Researcher: The target is the glycerol operon regulatory protein: MGEKVTAGAALPAGVKSSERTLDVLELLAQSPEPLTMTEISRRLSVPKSSLHKLLGTLERRGWVQTDELTHTRYRVGLRALRAGTSFVDADEVVRLTDPILTALSGQFEEATHLGRLDGAEVVYLAKRESTHPLRMFSAVGRRLPAHATAMGKAMLATMDAAEIESLLGTDLAVLTQRTIRSLEELHEDLALTRERGYGIDDEESADMMRAVAVSLPVDGTHNAISLSAPSARLPREMLPDVASAITAAIDRVVPAP

The starting design is a 63-residue minibinder: SKEELYKELSDYLFNNYGIDFDFRKFKSKEELLFDLMIIAKFLYKNGSKEMYKIALILYFSVR

The predicted pose of the binder on its target:
């Protein structure tokens, strides 16, 4: 008796219109450009007739909006902004780590992030931009596979093997030619991560980009701080010193138990 | 125009690799040249021939 694998579905049977609403909002939030109804229909496999009513409702309520020129391309509307920002405004870890990100960004002039483990993914909760022209794209609320990111690996390294396997399953998403593709490979990487005390993303989540991350010693949730840059600006020999700076910044803000 | 080439290169990098190149944000000519060379080297190995040429055109236009 095999267990049904259901990507993106709620555990109990969901309300179809509610699930479609969430799918549309998530798709639009992830898209760099506004999408037409045809594009949304194709991406979500939802009939245009159903989408027409759904998008009309979302637009009336301000959760999506259309372009002024043609009114044919949809993006997330202003109403959604408060829903998203209310989470980060209330989060204690975000507030606690804000000076860490500021200090590291000032020191290194490269992008820094706070991330949290949520299931098999890292959710980006806060950031400071690199001052350089070339940088990794990131956005608060963006999700990336935990096994492919420095932050994810730093947090996974604090867990035992059974817990890791339960969380990730066996089907590891592949983002680049360097992405870890098996649990065996991941456990080998995590053993090294534990030994050195920080996670490394060596072009595994995005081509051209390297990151280093240190997990936060806070209870309740798994969080990490990272610094990322093009590999050419963050050579491997710098990583121990950057990790040490991240650890020191954490230690100044989060006292040892 | 030069600005059109920058935008074309920036859009290509974002759409294909998720990489942000903000050609208006630099502190010095040397910083921009360094990042353009990173882009050119990457595109030579992995990207489109057209975008590689654009990166080089932009590089030498700053120099």
């Amino acid at each position: 008796m095999g267990e049904k694998v259901t990507a993106g579905a709620a555990l109990p049977a969901g309300v179809k219109s509610s699930e479609r609403t969430l799918d549309v909002l998530e798709l639009l939030a992830q898209s760099p450009e506004p999408l037409t109804m045809t594009e949304i229909s194709r991406r979500l496999s939802v009939p245009k007739s159903s989408l027409h009513k759904l998008l009309g409702t979302l637009e009336r309520r301000g959760w999506v909006q259309t372009d002024e020129l043609t009114h044919t391309r949809y993006r997330v509307g202003l109403r959604a902004l408060r829903a998203g920002t209310s989470f980060v405004d209330a989060d204690e870890v975000v507030r606690l780590t804000d000076p860490i990100l500021t200090a590291l960004s000032g020191q290194f002039e490269e992008a820094t992030h706070l991330g949290r483990l949520d299931g098999a993914e890292v959710v980006y909760l806060a950031k400071r931009e690199s001052t350089h022209p070339l940088r990794m794209f990131s956005a608060v609320g963006r999700r990336l596979p935990a096994h492919a990111t420095a932050m994810g690996k730093a947090m996974l390294a604090t867990m035992d093997a059974a817990e890791i396997e339960s969380l990730l399953g066996t089907d590891l998403a592949v983002l680049t030619q360097r992405t870890i593709r098996s649990l065996e490979e991941l456990h080998e990487d995590l053993a090294l991560t534990r030994e050195r005390g920080y996670g490394i993303d060596d072009e595994e989540s995005a081509d051209m980009m390297r990151a280093v991350a240190v997990s936060l010693p806070v209870d309740g949730t798994h969080n990490a701080i990272s610094l990322s840059a093009p590999s050419a600006r963050l050579p491997r020999e710098m990583l121990p010193d950057v990790a040490s700076a991240i650890t020191a910044a954490i230690d100044r803000v989060v006292p040892a138990p | 125009s030069k600005e059109e080439l920058y935008k074309e290169l920036s859009d290509y990098l974002f759409n294909n690799y998720g990489i942000d190149f903000d050609f208006r944000k630099f502190k010095s000519k040397e910083e921009l040249l360094f990042d353009l060379m990173i882009i050119a080297k990457f595109l030579y190995k992995n990207g489109s021939k057209e975008m590689y040429k654009i990166a080089l055109i932009l590089y030498f236009s700053v120099r």

Where do they meet?

Modeller: The binder's short strand and flanking loops pair, backbone to backbone, with the target stretch from Pro133 to Phe137. The binder's second helix lies against target Pro133 and Leu134, and reaches Ala232 and Arg233 on a target helix and Asp207 and Met208 on a target loop. All the structures and outcomes here are computed predictions, not measurements.

Researcher: Call the best design so far the template. How does the binder variant p.Phe42Val compare with it?

Modeller: It is predicted to bind more weakly. Phe42, on the binder's second helix, rests against target Asp207 and Met208. Valine reaches only Met208, so it is probably too small to cover this loop.

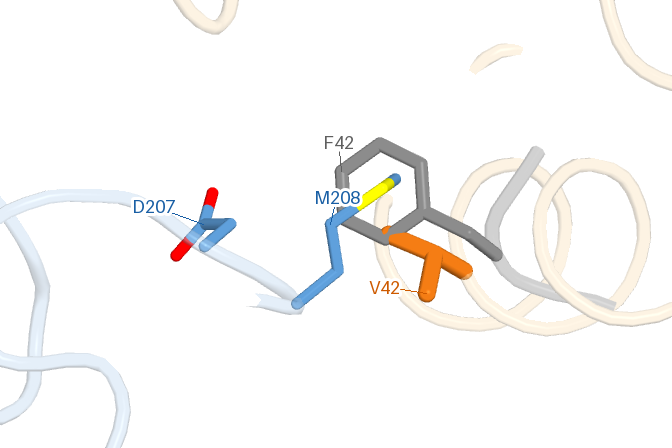
Close-up of p.Phe42Val, with the old side chain gray, the new one orange, and target Asp207 and Met208 blue. The close-ups each come from a single predicted structure, whose polar contacts are dashed; some don't hold up in repeat predictions, and the text doesn't count them.

Researcher: Is binding impaired by p.Tyr17Phe?

Modeller: No, it is predicted to be preserved. Without its hydroxyl, this first-helix residue leaves target Asp207 and only grazes Met136, suggesting that the original contact adds little. The template keeps tyrosine.

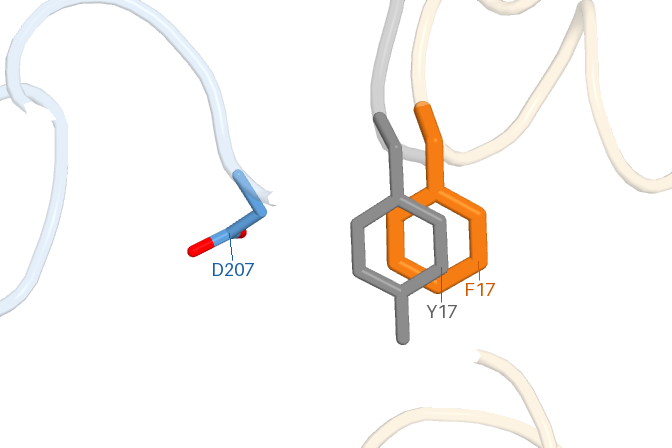
The p.Tyr17Phe mutation beside target Asp207.

Researcher: I'm worried p.Asp22Asn might wreck binding. Should I be?

Modeller: No, predicted binding is about the same, so the template stands. This binder loop residue loses its salt bridge to target Arg135 but keeps its backbone hydrogen bond to Pro133. The charge seems dispensable.

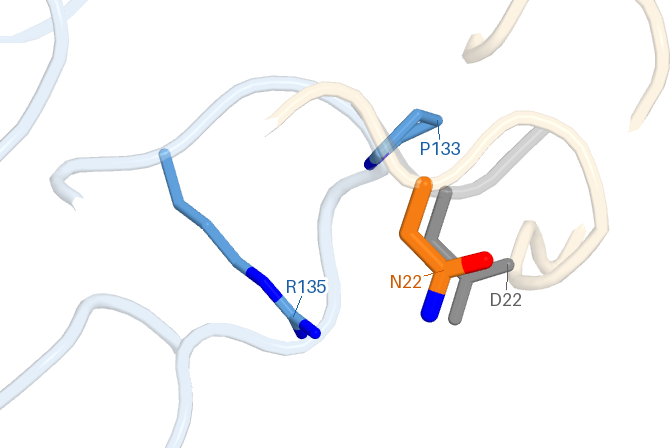
The p.Asp22Asn mutation with target Pro133 and Arg135.

Researcher: Evaluate p.Lys25Leu: better, worse or equivalent?

Modeller: Equivalent in the predictions, and not kept. Leucine removes a positive charge from the binder loop near target Arg135, but only brushes that residue and Thr131 to Pro133. Binder Asp35 also loses contact with target Pro133. Relieving the likely repulsion brings no net gain.

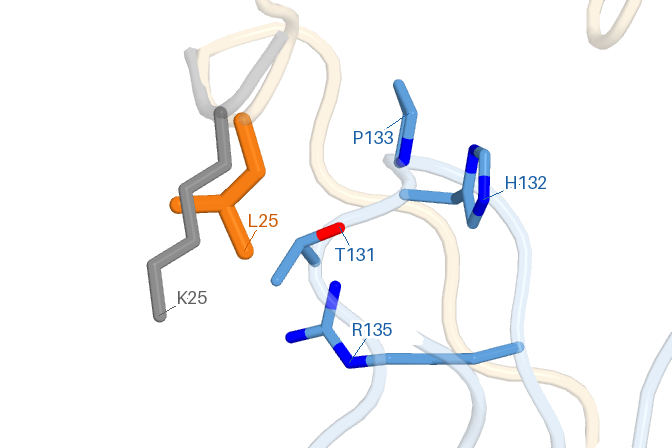
The p.Lys25Leu mutation with target Thr131, His132, Pro133 and Arg135.

Researcher: Describe how p.Glu31Asn binds compared with the template.

Modeller: It is predicted to bind more tightly and becomes the template. On the second helix, glutamate hydrogen-bonds to target His132 and lies against it and Pro133. The shorter, neutral asparagine hardly meets either, while binder Lys27 gains packing against target Glu109. These contacts don't readily explain the improvement.

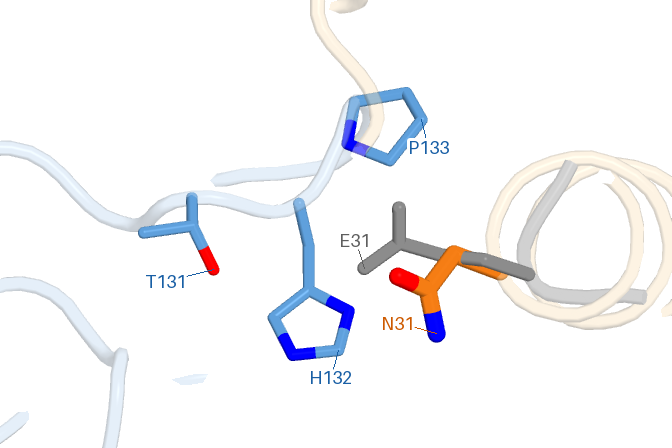
The p.Glu31Asn mutation with target Thr131, His132 and Pro133.

Researcher: Does p.Asp35Glu impair binding?

Modeller: Yes, predicted binding is far worse. This second-helix residue keeps its salt bridge to target Arg233 and its hydrogen bond to the Leu134 backbone, but no longer packs against Leu134. Binder Lys27, Leu32 and Phe34 lose their packing with target Glu109, Pro133 and Arg233, respectively. Accommodating the extra methylene may push the helix away.

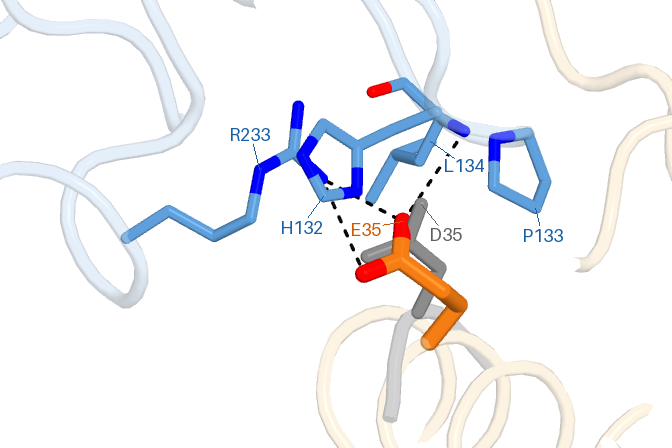
The p.Asp35Glu mutation with target His132, Pro133, Leu134 and Arg233.

Researcher: Should I worry about p.Asp20Ile?

Modeller: No, it is expected to enhance binding, and it joins Asn31 in the template. This strand position gives up a salt bridge to target Arg135 but retains their backbone hydrogen bond and its packing against Arg135 and Phe137. Binder Lys25 gains a hydrogen bond to the target Ser130 backbone and contact with Thr131. Beta-branched isoleucine favors strands, which may steady the pairing.

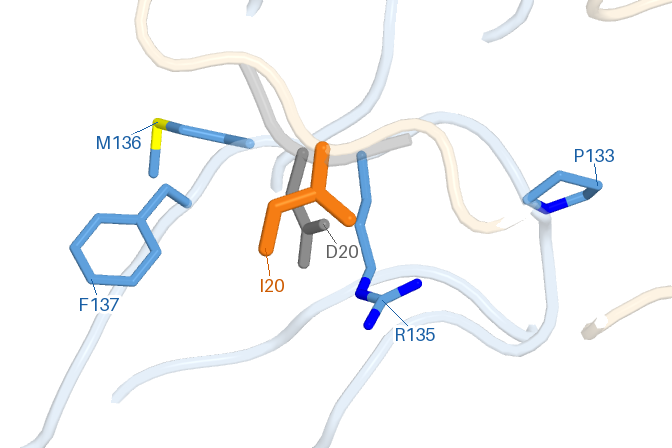
The p.Asp20Ile mutation with target Arg135 and Phe137.

Researcher: Is p.Phe42Tyr better, worse or equivalent?

Modeller: Equivalent, as modelled, so phenylalanine stays. Tyrosine still spans target Asp207 and Met208, suggesting that the ring does the work.

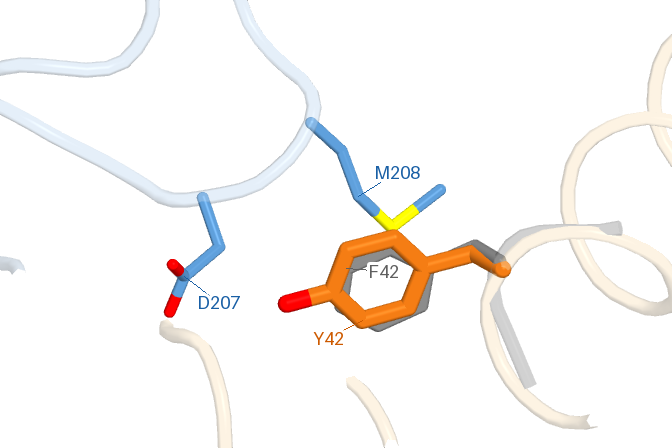
The p.Phe42Tyr mutation with target Asp207 and Met208.

Researcher: How does p.Ile20Trp compare with the template?

Modeller: Its predicted binding is weaker. Tryptophan keeps isoleucine's contacts with target Arg135 and Phe137, but the backbone hydrogen bond from binder Gly18 to target Phe137 disappears. The bulky ring may disturb that end of the pairing.

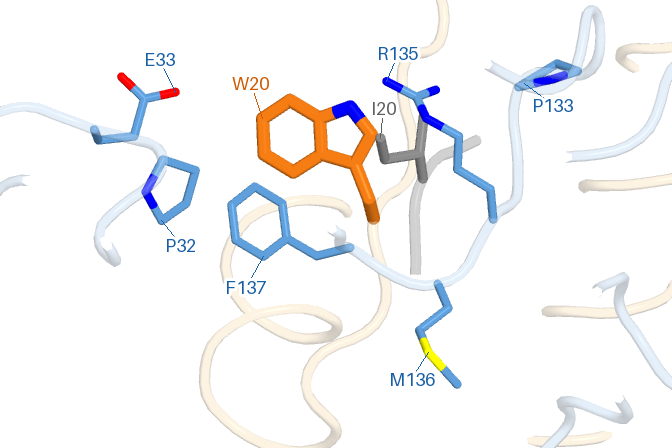
The p.Ile20Trp mutation with target Pro32, Glu33, Arg135 and Phe137.

Researcher: Is binding impaired by p.Ile20Phe?

Modeller: Yes, according to the prediction. Phenylalanine holds on to target Arg135 but loses the packing against Phe137, and binder Gly18 again loses its hydrogen bond. A smaller aromatic ring seems a poor fit too.

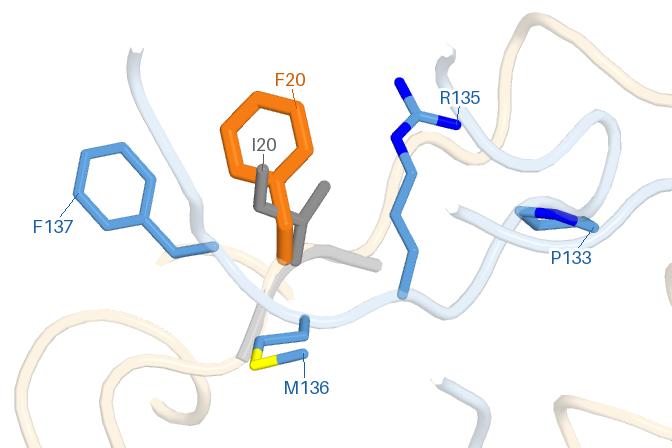
The p.Ile20Phe mutation with target Arg135 and Phe137.

Researcher: Could p.Leu32Lys wreck binding?

Modeller: It is predicted to leave binding alone, and the template is unchanged. This second-helix leucine only skims target Pro133, and lysine makes no lasting contact. Nearby contacts rearrange, with binder Ile19 shifting from target Leu134 to Met136, but the position itself appears peripheral.

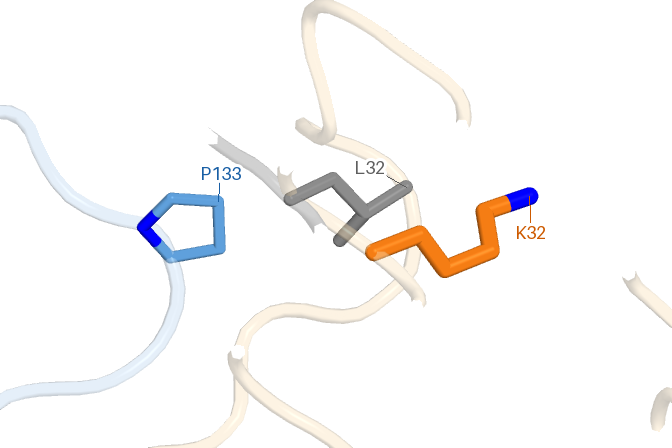
The p.Leu32Lys mutation beside target Pro133.

Researcher: Evaluate p.Asn31Ala.

Modeller: A worse binder, by prediction. In the current template, binder Asn31 hydrogen-bonds to target His132 and sits against Pro133, more engaged than when first introduced. Alanine sustains neither contact, probably because it is short and lacks a polar group.

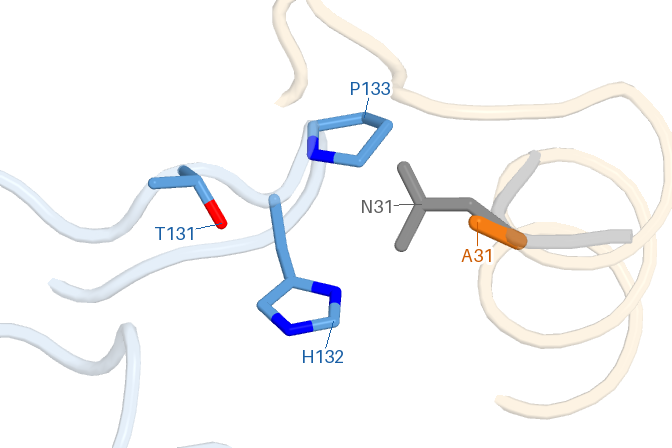
The p.Asn31Ala mutation with target Thr131, His132 and Pro133.

Researcher: Describe how p.Ile20Asn binds relative to the template.

Modeller: More weakly, as computed. Contacts with target Arg135 and Phe137 persist, yet binder Gly18 loses its hydrogen bond to Phe137. Asparagine is small, so bulk alone cannot explain the losses at this position. Isoleucine's shape and strand preference are a likelier explanation.

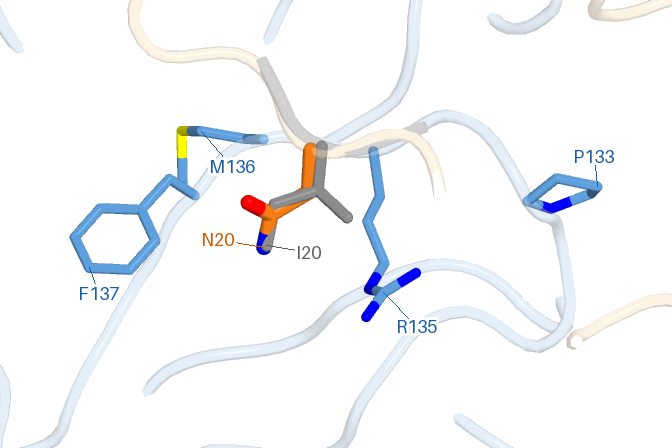
The p.Ile20Asn mutation with target Arg135 and Phe137.

Researcher: Does p.Phe26Met impair binding?

Modeller: No, modelled binding is preserved, though the mutation isn't adopted. Phenylalanine in this binder loop leans on target Pro133, whereas flexible methionine scarcely reaches it. Binder Asp35 loses its Pro133 contact too, apparently at little cost.

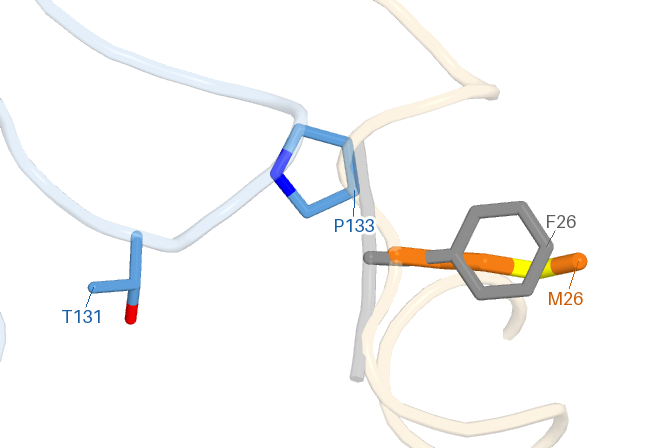
The p.Phe26Met mutation with target Thr131 and Pro133.

Researcher: Should I be concerned about p.Phe42Leu?

Modeller: Yes, binding is predicted to worsen. Like valine, leucine keeps target Met208 and loses Asp207. Binder Lys25 also loses its bond to target Ser130, and binder Asp35 its contact with Pro133. Hydrophobicity without a ring's reach seems insufficient.

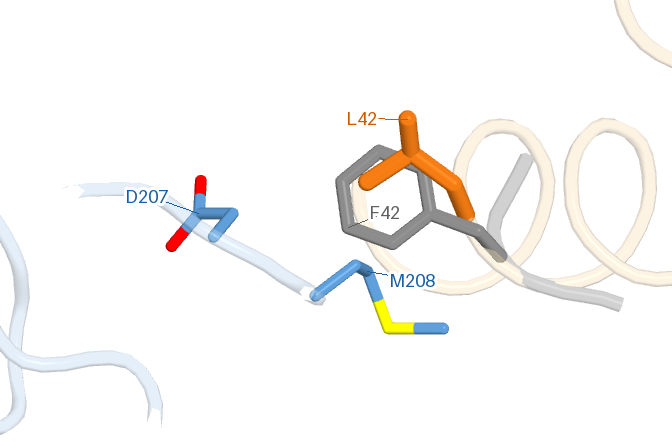
The p.Phe42Leu mutation with target Asp207 and Met208.

Researcher: Is p.Phe21Asn better, worse or equivalent?

Modeller: Worse in the predictions. Phe21, on the binder strand, covers target Pro133 and Leu134, while asparagine meets only Leu134. Binder Ile19 moves from target Leu134 to Met136, and binder Lys25 lets go of target Ser130 and Thr131. A small polar amide probably suits this hydrophobic patch poorly.

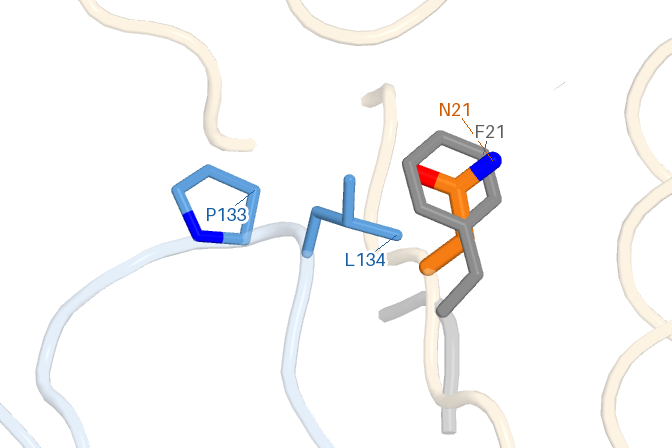
The p.Phe21Asn mutation with target Pro133 and Leu134.

Researcher: How does p.Phe21Tyr compare?

Modeller: It is predicted to bind much like the template, which stays. Tyrosine also keeps target Leu134 and loses Pro133, with the same shifts at binder Ile19 and Lys25. Those changes therefore seem less important to asparagine's result than the missing ring.

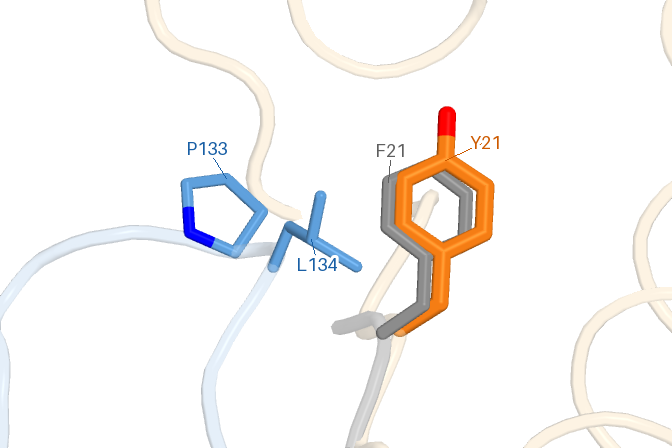
The p.Phe21Tyr mutation with target Pro133 and Leu134.

Researcher: Is binding impaired by p.Phe26Tyr?

Modeller: Not at all; it is predicted to be enhanced, and this variant becomes the template. Either ring rests on target Pro133. Binder Asp22 gains packing there as Phe21 loses it, binder Ile19 trades target Leu134 for Met136, and binder Lys25 loses its bond to target Ser130. The hydroxyl has no evident target partner, so the cause is unclear.

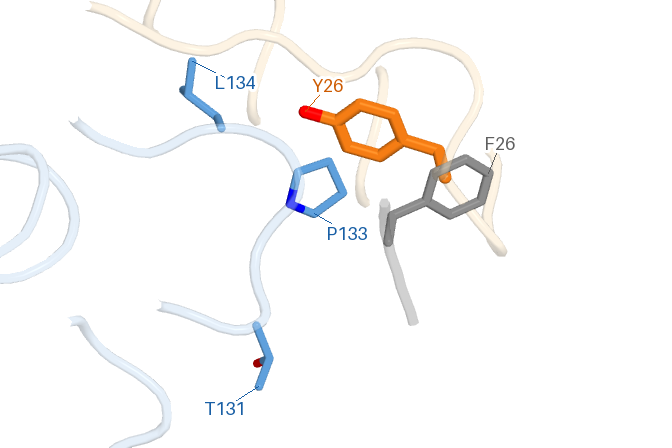
The p.Phe26Tyr mutation with target Thr131, Pro133 and Leu134.

Researcher: Which design is best overall?

Modeller: The p.Asp20Ile/p.Phe26Tyr/p.Glu31Asn variant, which has a confidently modelled interface and is predicted to bind far better than the start: SKEELYKELSDYLFNNYGIIFDFRKYKSKENLLFDLMIIAKFLYKNGSKEMYKIALILYFSVR

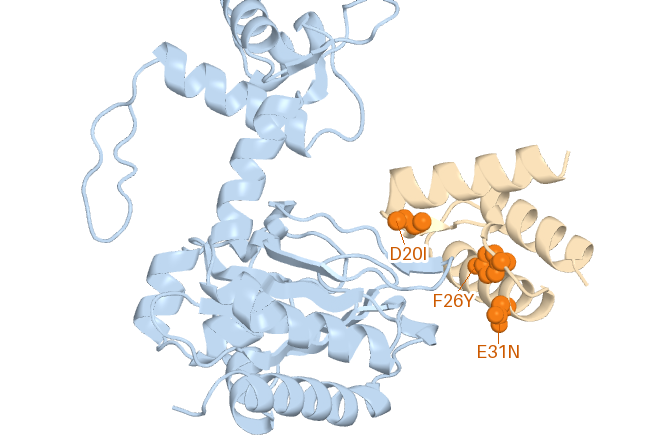
The final complex, with the target pale blue, the binder pale orange, and side chains that differ from the start as orange spheres.

Researcher: What does this target want from a binder?

Modeller: The predictions favor backbone pairing of binder Gly18, Ile20 and Asp22 with target Phe137, Arg135 and Pro133, surrounded by hydrophobic packing. Isoleucine is the best residue tried at binder position 20. Aromatic rings are favored at 21, which joins binder Ile38 and Ile39 around target Leu134, and at 42, across target Asp207 and Met208. Near target Pro133, the binder does best with tyrosine at 26 and a compact polar asparagine at 31.

The predictions argue most strongly against lengthening binder Asp35 to glutamate. They also disfavor aromatics or asparagine at 20, asparagine at 21, alanine at 31 and smaller aliphatic residues at 42. Close fit appears to matter more than either individual salt bridge to target Arg135.